The target was a winged helix-turn-helix transcriptional regulator from Micromonosporaceae: MHSFQRVYDAVRLCGHRWSLEILTALQQGQPMRFTDLLHTISPAPSSKSLNEALRRLQEHGLVGHVEGTEGSRYALTEAGEELLPVLMSFLADLGQWLDTYGDETSQPSANNRTRP

The starting binder was a nanobody (VHH): QVQLQESGGGLVQAGGSLRLSCAASGRTSSLKIAGWFRQAPGKEREFVAAVLVRGRAPYNADSVKGRFTISRDNAKNTVSLQMNSLKPEDTAVYYCAAVESNTFSESNVDYWGQGTQVTVSS

Predicted complex (target, then binder):
């Protein structure tokens, strides 16, 4: 088995701009309007960037899309709901690692992510 | 492949309550989102409520928010709509709908029920 390809694909999906922010915002359990997501995420993404990220998450089956009379709303699918605790556990462990080693390990750059 | 059957419609006074049920049969394991649309006489069919078959995210149209509650019983393959504080403008034929994809919209519905009449008298 070329055993890391599926893992690389999953990490790449979760590491795309805005993916973590969207998944985290949707964990609150209520479907959110596009504008609700736009205002919840800080710094705010552009509308184009948010739409592209939502489409990517939908295409990969992590986000569901319901169109109502008042517009679209988004919520986690079962797959998204099951993925999120895995991500949160990983991020917590990474945070602890960074608390221990973050000042001692070089970081590639001090760049801030500037694109929404 | 999948057949949807509504029940629970009828006549009720304004302020009253009704509970609609939608039973799914056939290859139901492929369904991802289920919900309800309604069509009043002379009007276009409109979204009412939806729920992920597996998940916690119920969605209600603004016009029914706080009055209608959608729920599911996966053991019985049913989706129900509890309708409280009914108004004459809720009078319509209510249709159960289901999709196999992650998008629930009128144009994307894979399976429709036959419809059940709800009439709310003033």

The site centered on the target's Val63 to Glu67 and Arg73 to Leu76 strands, flanked by loops carrying Pro31, Arg33 and Glu70 and by a helix carrying Glu78 and Glu81. The nanobody's CDR3 paired backbone to backbone with target His65 and Glu67, while CDR2 reached from Pro31 to Glu81. From the framework, Phe47 rested on target Val66 and Gly68, and Asp62 formed salt bridges with target Arg33 and Arg73.

Numbering is sequential along each chain, with no antibody scheme applied. All structures and binding changes here were computed, not measured. Each trial made a substitution in the baseline, meaning the best design up to that point.

## Trial 1: Phe104 to Ile

Binder Phe104, in CDR3, made backbone hydrogen bonds with target His65 and Glu67 and leaned on Val66. The computed guess was that Ile weakened binding. No reliable pose emerged, so there were no new contacts to inspect. Ile branches right next to the backbone, which may have been awkward so close to the target strand.

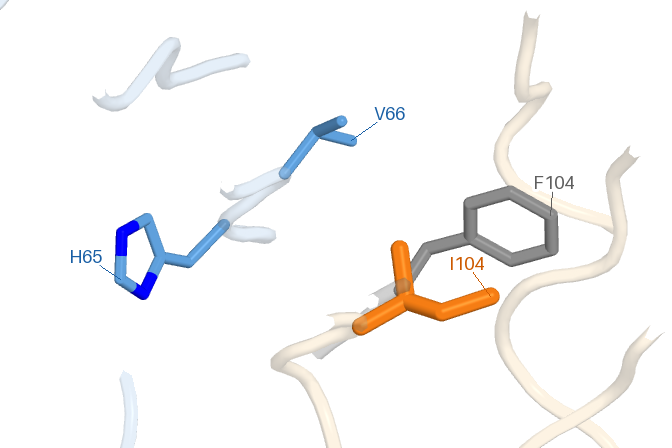
Binder Phe104 to Ile near target His65 and Val66, with the old side chain in gray, the new one in orange and target residues in blue. These views use one predicted model apiece and draw its polar contacts as dashes; a bond that most other predictions lack is treated as absent in the text.

## Trial 2: Arg56 to Ile

Binder Arg56, in CDR2, formed a salt bridge with target Glu81. Basically, Ile pushed predicted binding downward, and the complex could not be placed with confidence. A hydrocarbon side chain offers a carboxylate neither charge nor a hydrogen bond, so Glu81 probably lost a polar partner.

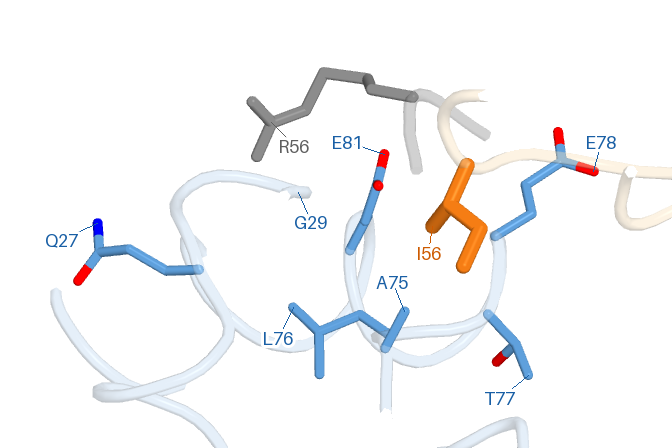
Binder Arg56 to Ile, with target Thr77, Glu78 and Glu81 among the residues drawn.

## Trial 3: Ala57 to Ser

Binder Ala57, in CDR2, sat against target Pro31. Under Ser, the modelled interface became neither clearly stronger nor weaker. Ser kept that contact and added a hydrogen bond to the backbone of target Gly29. The new bond may only have repaid the cost of taking the hydroxyl out of water.

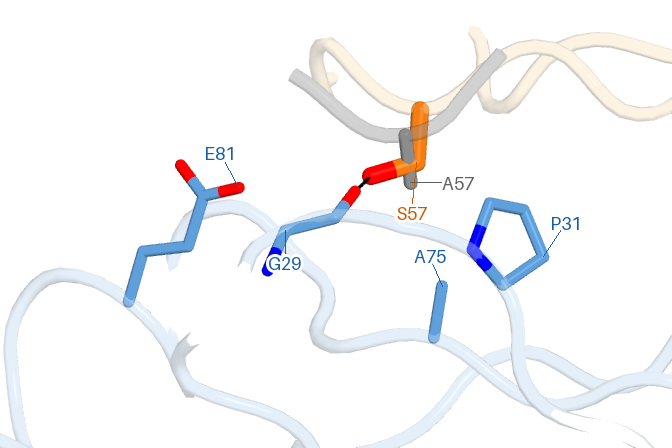
Binder Ala57 to Ser beside target Gly29 and Pro31.

## Trial 4: Ile33 to Val

Binder Ile33, in CDR1, only grazed target His65. Here Val lowered predicted binding and left the pose uncertain. So faint a contact hardly explains the loss. Ile33 may instead have supported the neighboring binding loops, a job for which Val is a carbon short.

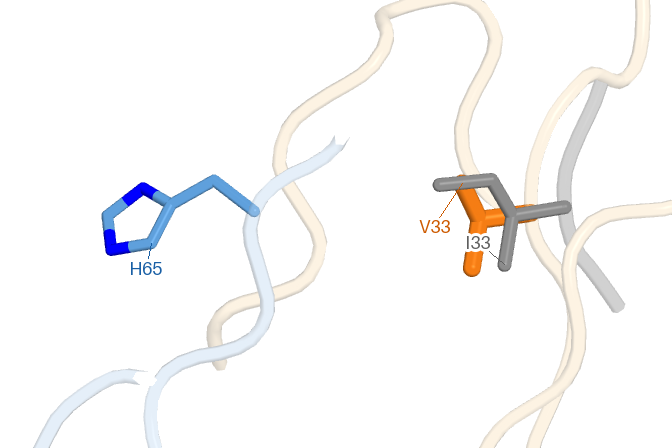
Binder Ile33 to Val near target His65.

## Trial 5: Ala57 to Ile

Binder Ala57 still had its small methyl group against target Pro31. The model flagged Ile as a possible no-op for affinity. The larger side chain spread across target Gly29, Gln30 and Pro31 to no clear benefit. With Ala, Ser and Ile faring alike, this looked like a tolerant spot on the rim.

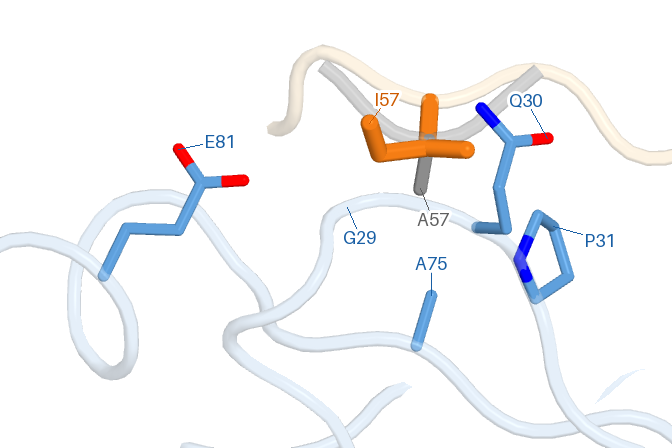
Binder Ala57 to Ile alongside target Gly29, Gln30 and Pro31.

## Trial 6: Gly55 to Ser

Binder Gly55, in CDR2, had no consistent contact with the target. The computed guess was that Ser weakened binding greatly, and no trustworthy pose came back. Glycine can adopt backbone angles that other residues find costly, so the loop may have needed it to turn between Arg54 and Arg56.

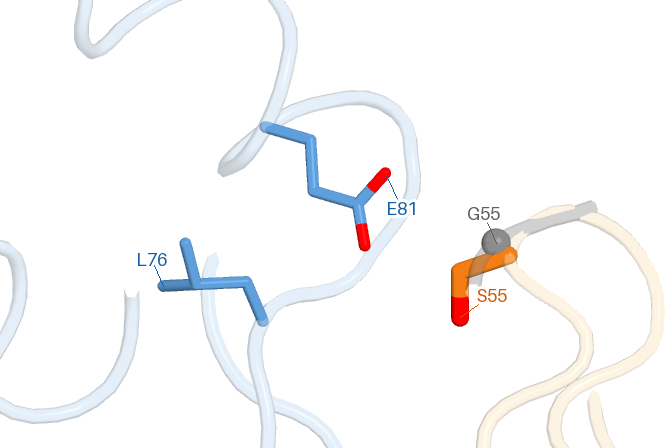
Binder Gly55 to Ser near target Leu76 and Glu81.

## Trial 7: Ile33 to Asn

Binder Ile33 was again the residue just brushing target His65. Basically, Asn pushed predicted binding far downward, with no dependable pose. Trimming to Val had hurt and going polar hurt more, which suggested that the nanobody needed hydrophobic bulk here to hold its shape.

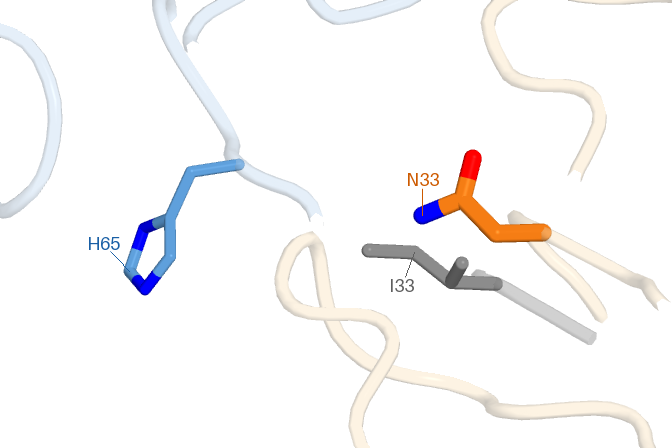
Binder Ile33 to Asn near target His65.

## Trial 8: Tyr59 to Leu

Binder Tyr59, in CDR2, lay against target Pro31, Val66 and Arg73. Under Leu, the interface was predicted to stay about as strong. Leu reached the same residues, so nonpolar bulk seemed to matter more than the ring or its hydroxyl. The baseline kept Tyr and was still the starting design.

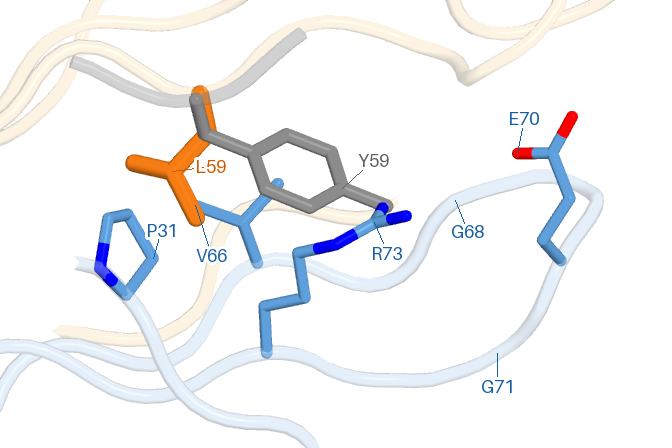
Binder Tyr59 to Leu among target Pro31, Val66 and Arg73.

## Trial 9: Asn102 to Gln

Binder Asn102, in CDR3, shared a backbone hydrogen bond with target His65. Here Gln raised predicted binding, and it entered the baseline. The same bond persisted, so the contacts did not explain the gain. Possibly the extra methylene let the amide sit more comfortably, or Gln better suited an extended backbone.

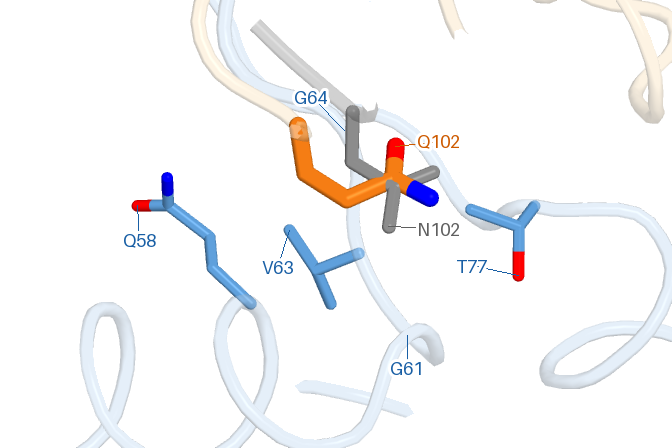
Binder Asn102 to Gln, with target Gln58, Gly61 and Val63 among the residues drawn.

## Trial 10: Leu52 to Asn

In the new baseline, binder Leu52 of CDR2 nestled against target Gly64 and Thr77. The model flagged Asn for a possible large affinity loss and gave no convincing pose. Asn is close to Leu in size, so the likely problem was a polar amide in a spot suited to nonpolar packing.

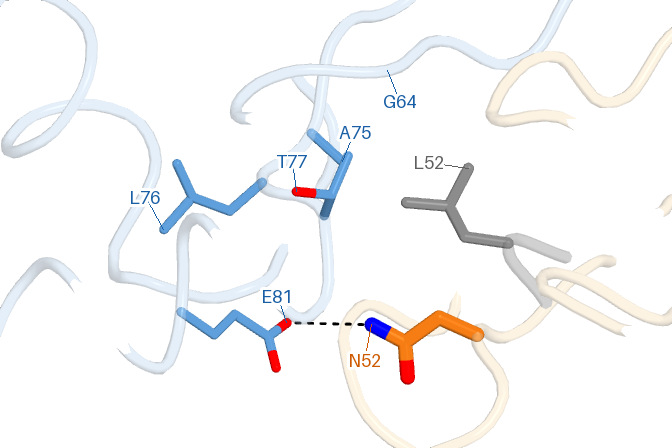
Binder Leu52 to Asn near target Gly64, Ala75 and Thr77.

## Trial 11: Gly55 to Ser

This substitution was repeated in the Gln102 baseline, where binder Gly55 lightly touched target Thr77 and Glu78. The computed guess was again much weaker binding. This time there was a pose, with Ser hydrogen bonding to the backbone of target Leu76 and resting on Thr77. However, binder Arg54 lost its backbone bond with target Glu78, and binder Ala57 left target Pro31. The new bond apparently came at the price of a shifted loop.

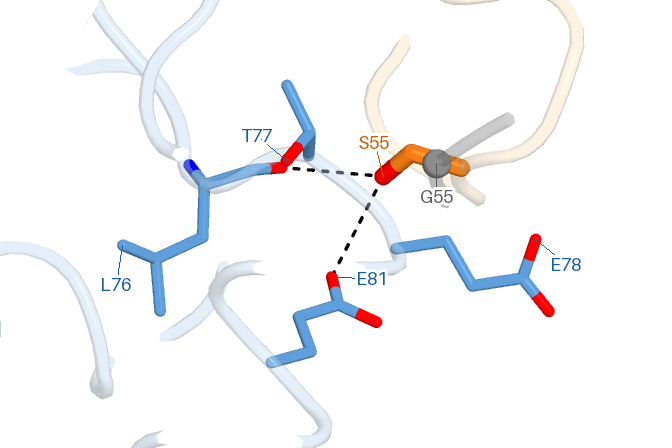
Binder Gly55 to Ser beside target Leu76, Thr77 and Glu78.

## Trial 12: Leu52 to Ile

Binder Leu52 still touched target Gly64 and Thr77. Basically, Ile pushed predicted binding downward, though less than Asn had. It kept Thr77 but traded Gly64 for target Ala75. Binder Arg54 lost its backbone bond with target Glu78, and binder Thr103 its hydrogen bond to target His65. Being hydrophobic was seemingly not enough, and the position of the branch mattered too.

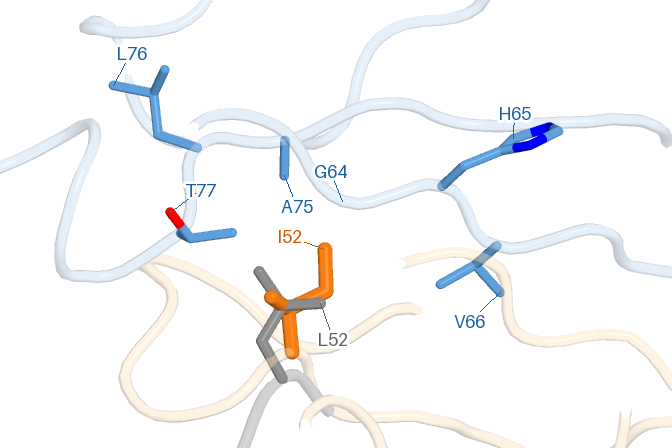
Binder Leu52 to Ile among target Gly64, Ala75 and Thr77.

## Trial 13: Gly55 to Asp

Binder Gly55 remained at the fringe of target Thr77 and Glu78. Under Asp, the modelled interface became much weaker. Asp found no lasting partner, and although binder Gln102 picked up target Gly61, CDR2 loosened: Arg54, Ala57 and Tyr59 lost their respective links to the Glu78 backbone, Pro31 and the Gly64 backbone of the target. Repulsion from the nearby glutamates may have contributed, but neutral Ser also did badly, pointing to the loss of glycine itself.

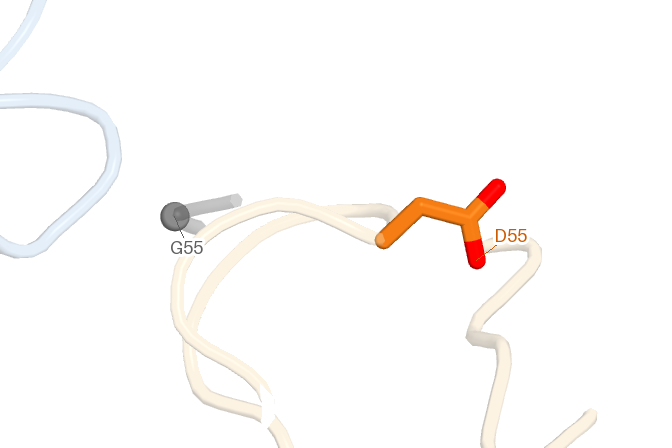
Binder Gly55 to Asp with the old binder laid onto the new pose and no target residue close enough to draw.

## Trial 14: Arg54 to Thr

Binder Arg54, in CDR2, held target Glu78 through a salt bridge, a backbone hydrogen bond and packing. Here Thr lowered predicted binding. Only the packing survived. Binder Arg56 gained contact with target Glu78, and binder Tyr59 swapped its hydrogen bond to the target's Gly64 backbone for one to Arg73. Binder Leu52 and Ala57 slipped off target Gly64 and Pro31, respectively. The long, positive side chain had probably anchored the whole loop.

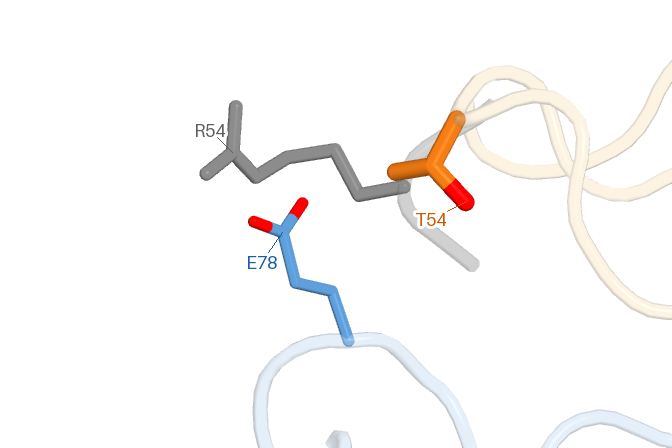
Binder Arg54 to Thr next to target Glu78.

## Trial 15: Phe104 to Tyr

Binder Phe104 still paired with the backbone of target His65 and Glu67 and touched Val66. The model flagged Tyr for a possible affinity loss. Those contacts all remained, but binder Asp62 lost its salt bridge with target Arg33. The added hydroxyl may have nudged the nanobody's seating, although the local contacts did not show how.

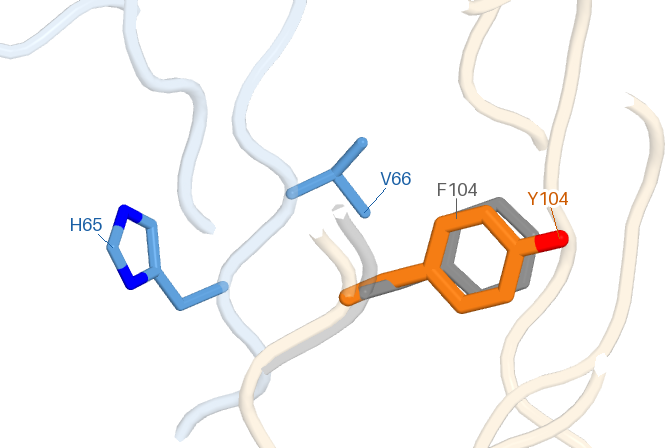
Binder Phe104 to Tyr beside target His65 and Val66.

## Trial 16: Arg54 to Ile

Binder Arg54 was the baseline's charged partner for target Glu78. The computed guess was that Ile weakened binding severely, and the pose became unreliable. Thr and Ile both removed the charge and branched near the backbone. Ile may have fared worse because it also left nothing polar facing the glutamate.

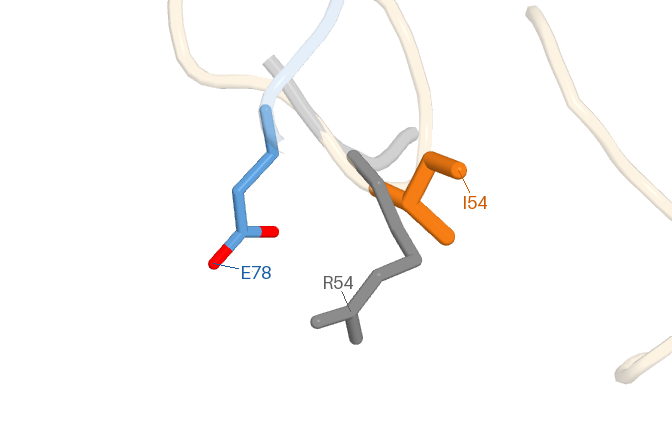
Binder Arg54 to Ile next to target Glu78.

## Trial 17: Phe104 to Leu

Binder Phe104 had its ring on target Val66 and its backbone bonded to His65 and Glu67. Basically, Leu pushed predicted binding upward, and it joined Gln102 in the baseline. The backbone pairing held, the Val66 contact disappeared, and binder Asn60 gained a backbone hydrogen bond to target Arg73. Leu is smaller than Phe or Tyr and lacks the early branch of Ile, so it may have let the surfaces settle together better.

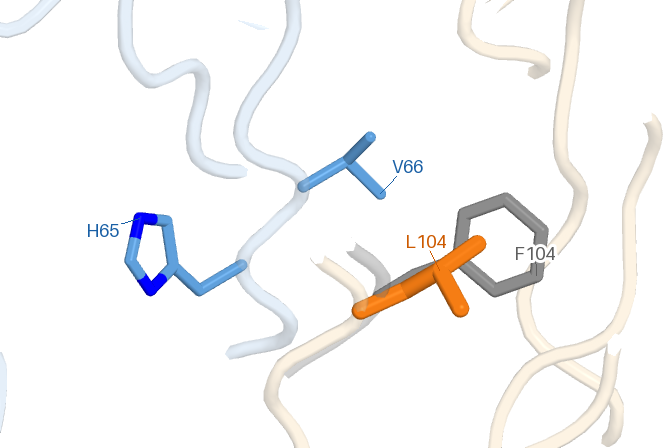
Binder Phe104 to Leu beside target His65 and Val66.

## Trial 18: Pro58 to Thr

Binder Pro58, in CDR2, made only glancing contact with target Pro31. Under Thr, the modelled interface became stronger, and this substitution was carried forward too. Thr touched Pro31 just as lightly, while binder Leu52 lost its packing with target Gly64 and binder Tyr59 with target Ala75. The contacts therefore gave no explanation. Replacing proline frees the backbone and restores an amide hydrogen, which may have relaxed the loop.

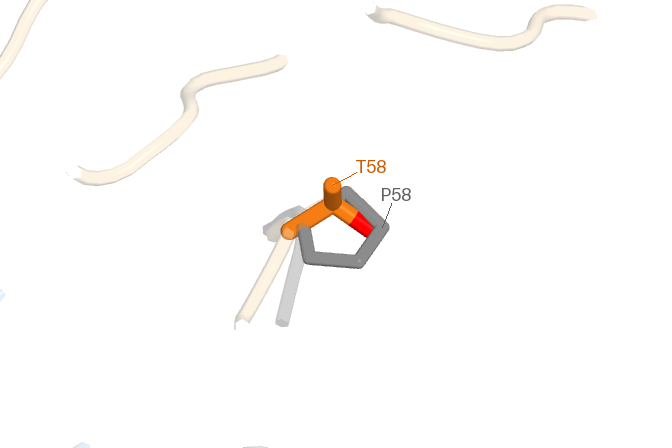
Binder Pro58 to Thr, with no target residue close enough to draw.

## Trial 19: Arg56 to Ser

Binder Arg56 still formed its salt bridge with target Glu81. Here Ser kept predicted binding roughly steady, so the baseline retained Arg. Ser hydrogen bonded to Glu81 through both side chain and backbone. Set against the earlier loss with Ile, this suggested that the position needed a polar partner for Glu81, but not necessarily a charged one.

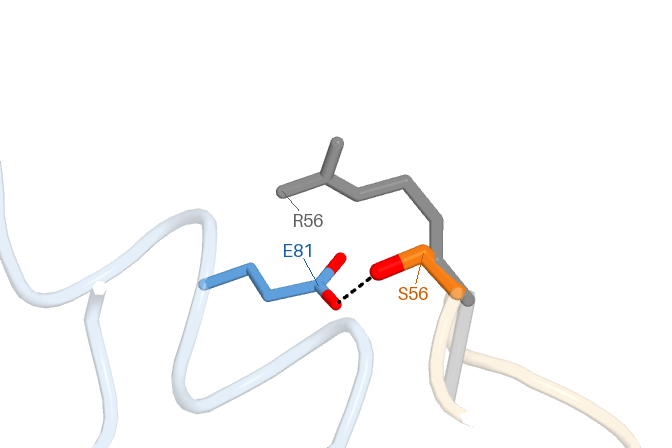
Binder Arg56 to Ser next to target Glu81.

## The best design

The best design combined Asn102 to Gln, Phe104 to Leu and Pro58 to Thr: QVQLQESGGGLVQAGGSLRLSCAASGRTSSLKIAGWFRQAPGKEREFVAAVLVRGRATYNADSVKGRFTISRDNAKNTVSLQMNSLKPEDTAVYYCAAVESQTLSESNVDYWGQGTQVTVSS

It had a confidently modelled interface and was predicted to bind far better than the start. In this complex, binder Gln102 also rested on target Gln58 and Gly61, and binder Thr103 hydrogen bonded to target Gln58 and His65.

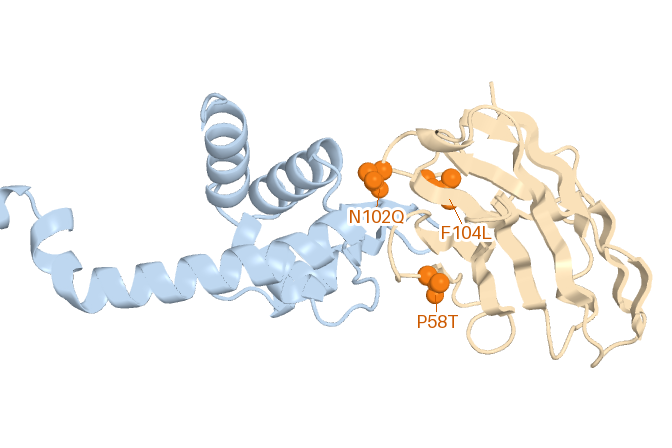
The whole final complex, with the target in pale blue, the binder in pale orange and the side chains that differ from the start as orange spheres.

## What this target wants

The predictions favored a CDR3 that paired its backbone with target His65 and Glu67, with Gln over Asn at binder position 102 and Leu over Phe, Tyr or Ile at 104. In CDR2, they favored Leu52 against target Thr77, Arg54 on target Glu78, Gly55 beside it, and a hydrogen bond donor such as Arg or Ser at 56 for target Glu81. Thr was preferred to Pro at 58, while 57 accepted Ala, Ser or Ile, and 59 accepted Tyr or Leu over target Pro31, Val66 and Arg73. Framework Phe47 and Asp62 stayed in the interface but were never varied.

The predictions argued against putting Ile opposite either helix glutamate, making binder position 52 polar or branching it near the backbone, and giving 55 a side chain. They also disfavored shrinking Ile33 or making it polar. Both Ile33 and Gly55 hardly touched the target, yet replacing either was costly in the model, so a residue with few contacts was not automatically free to change.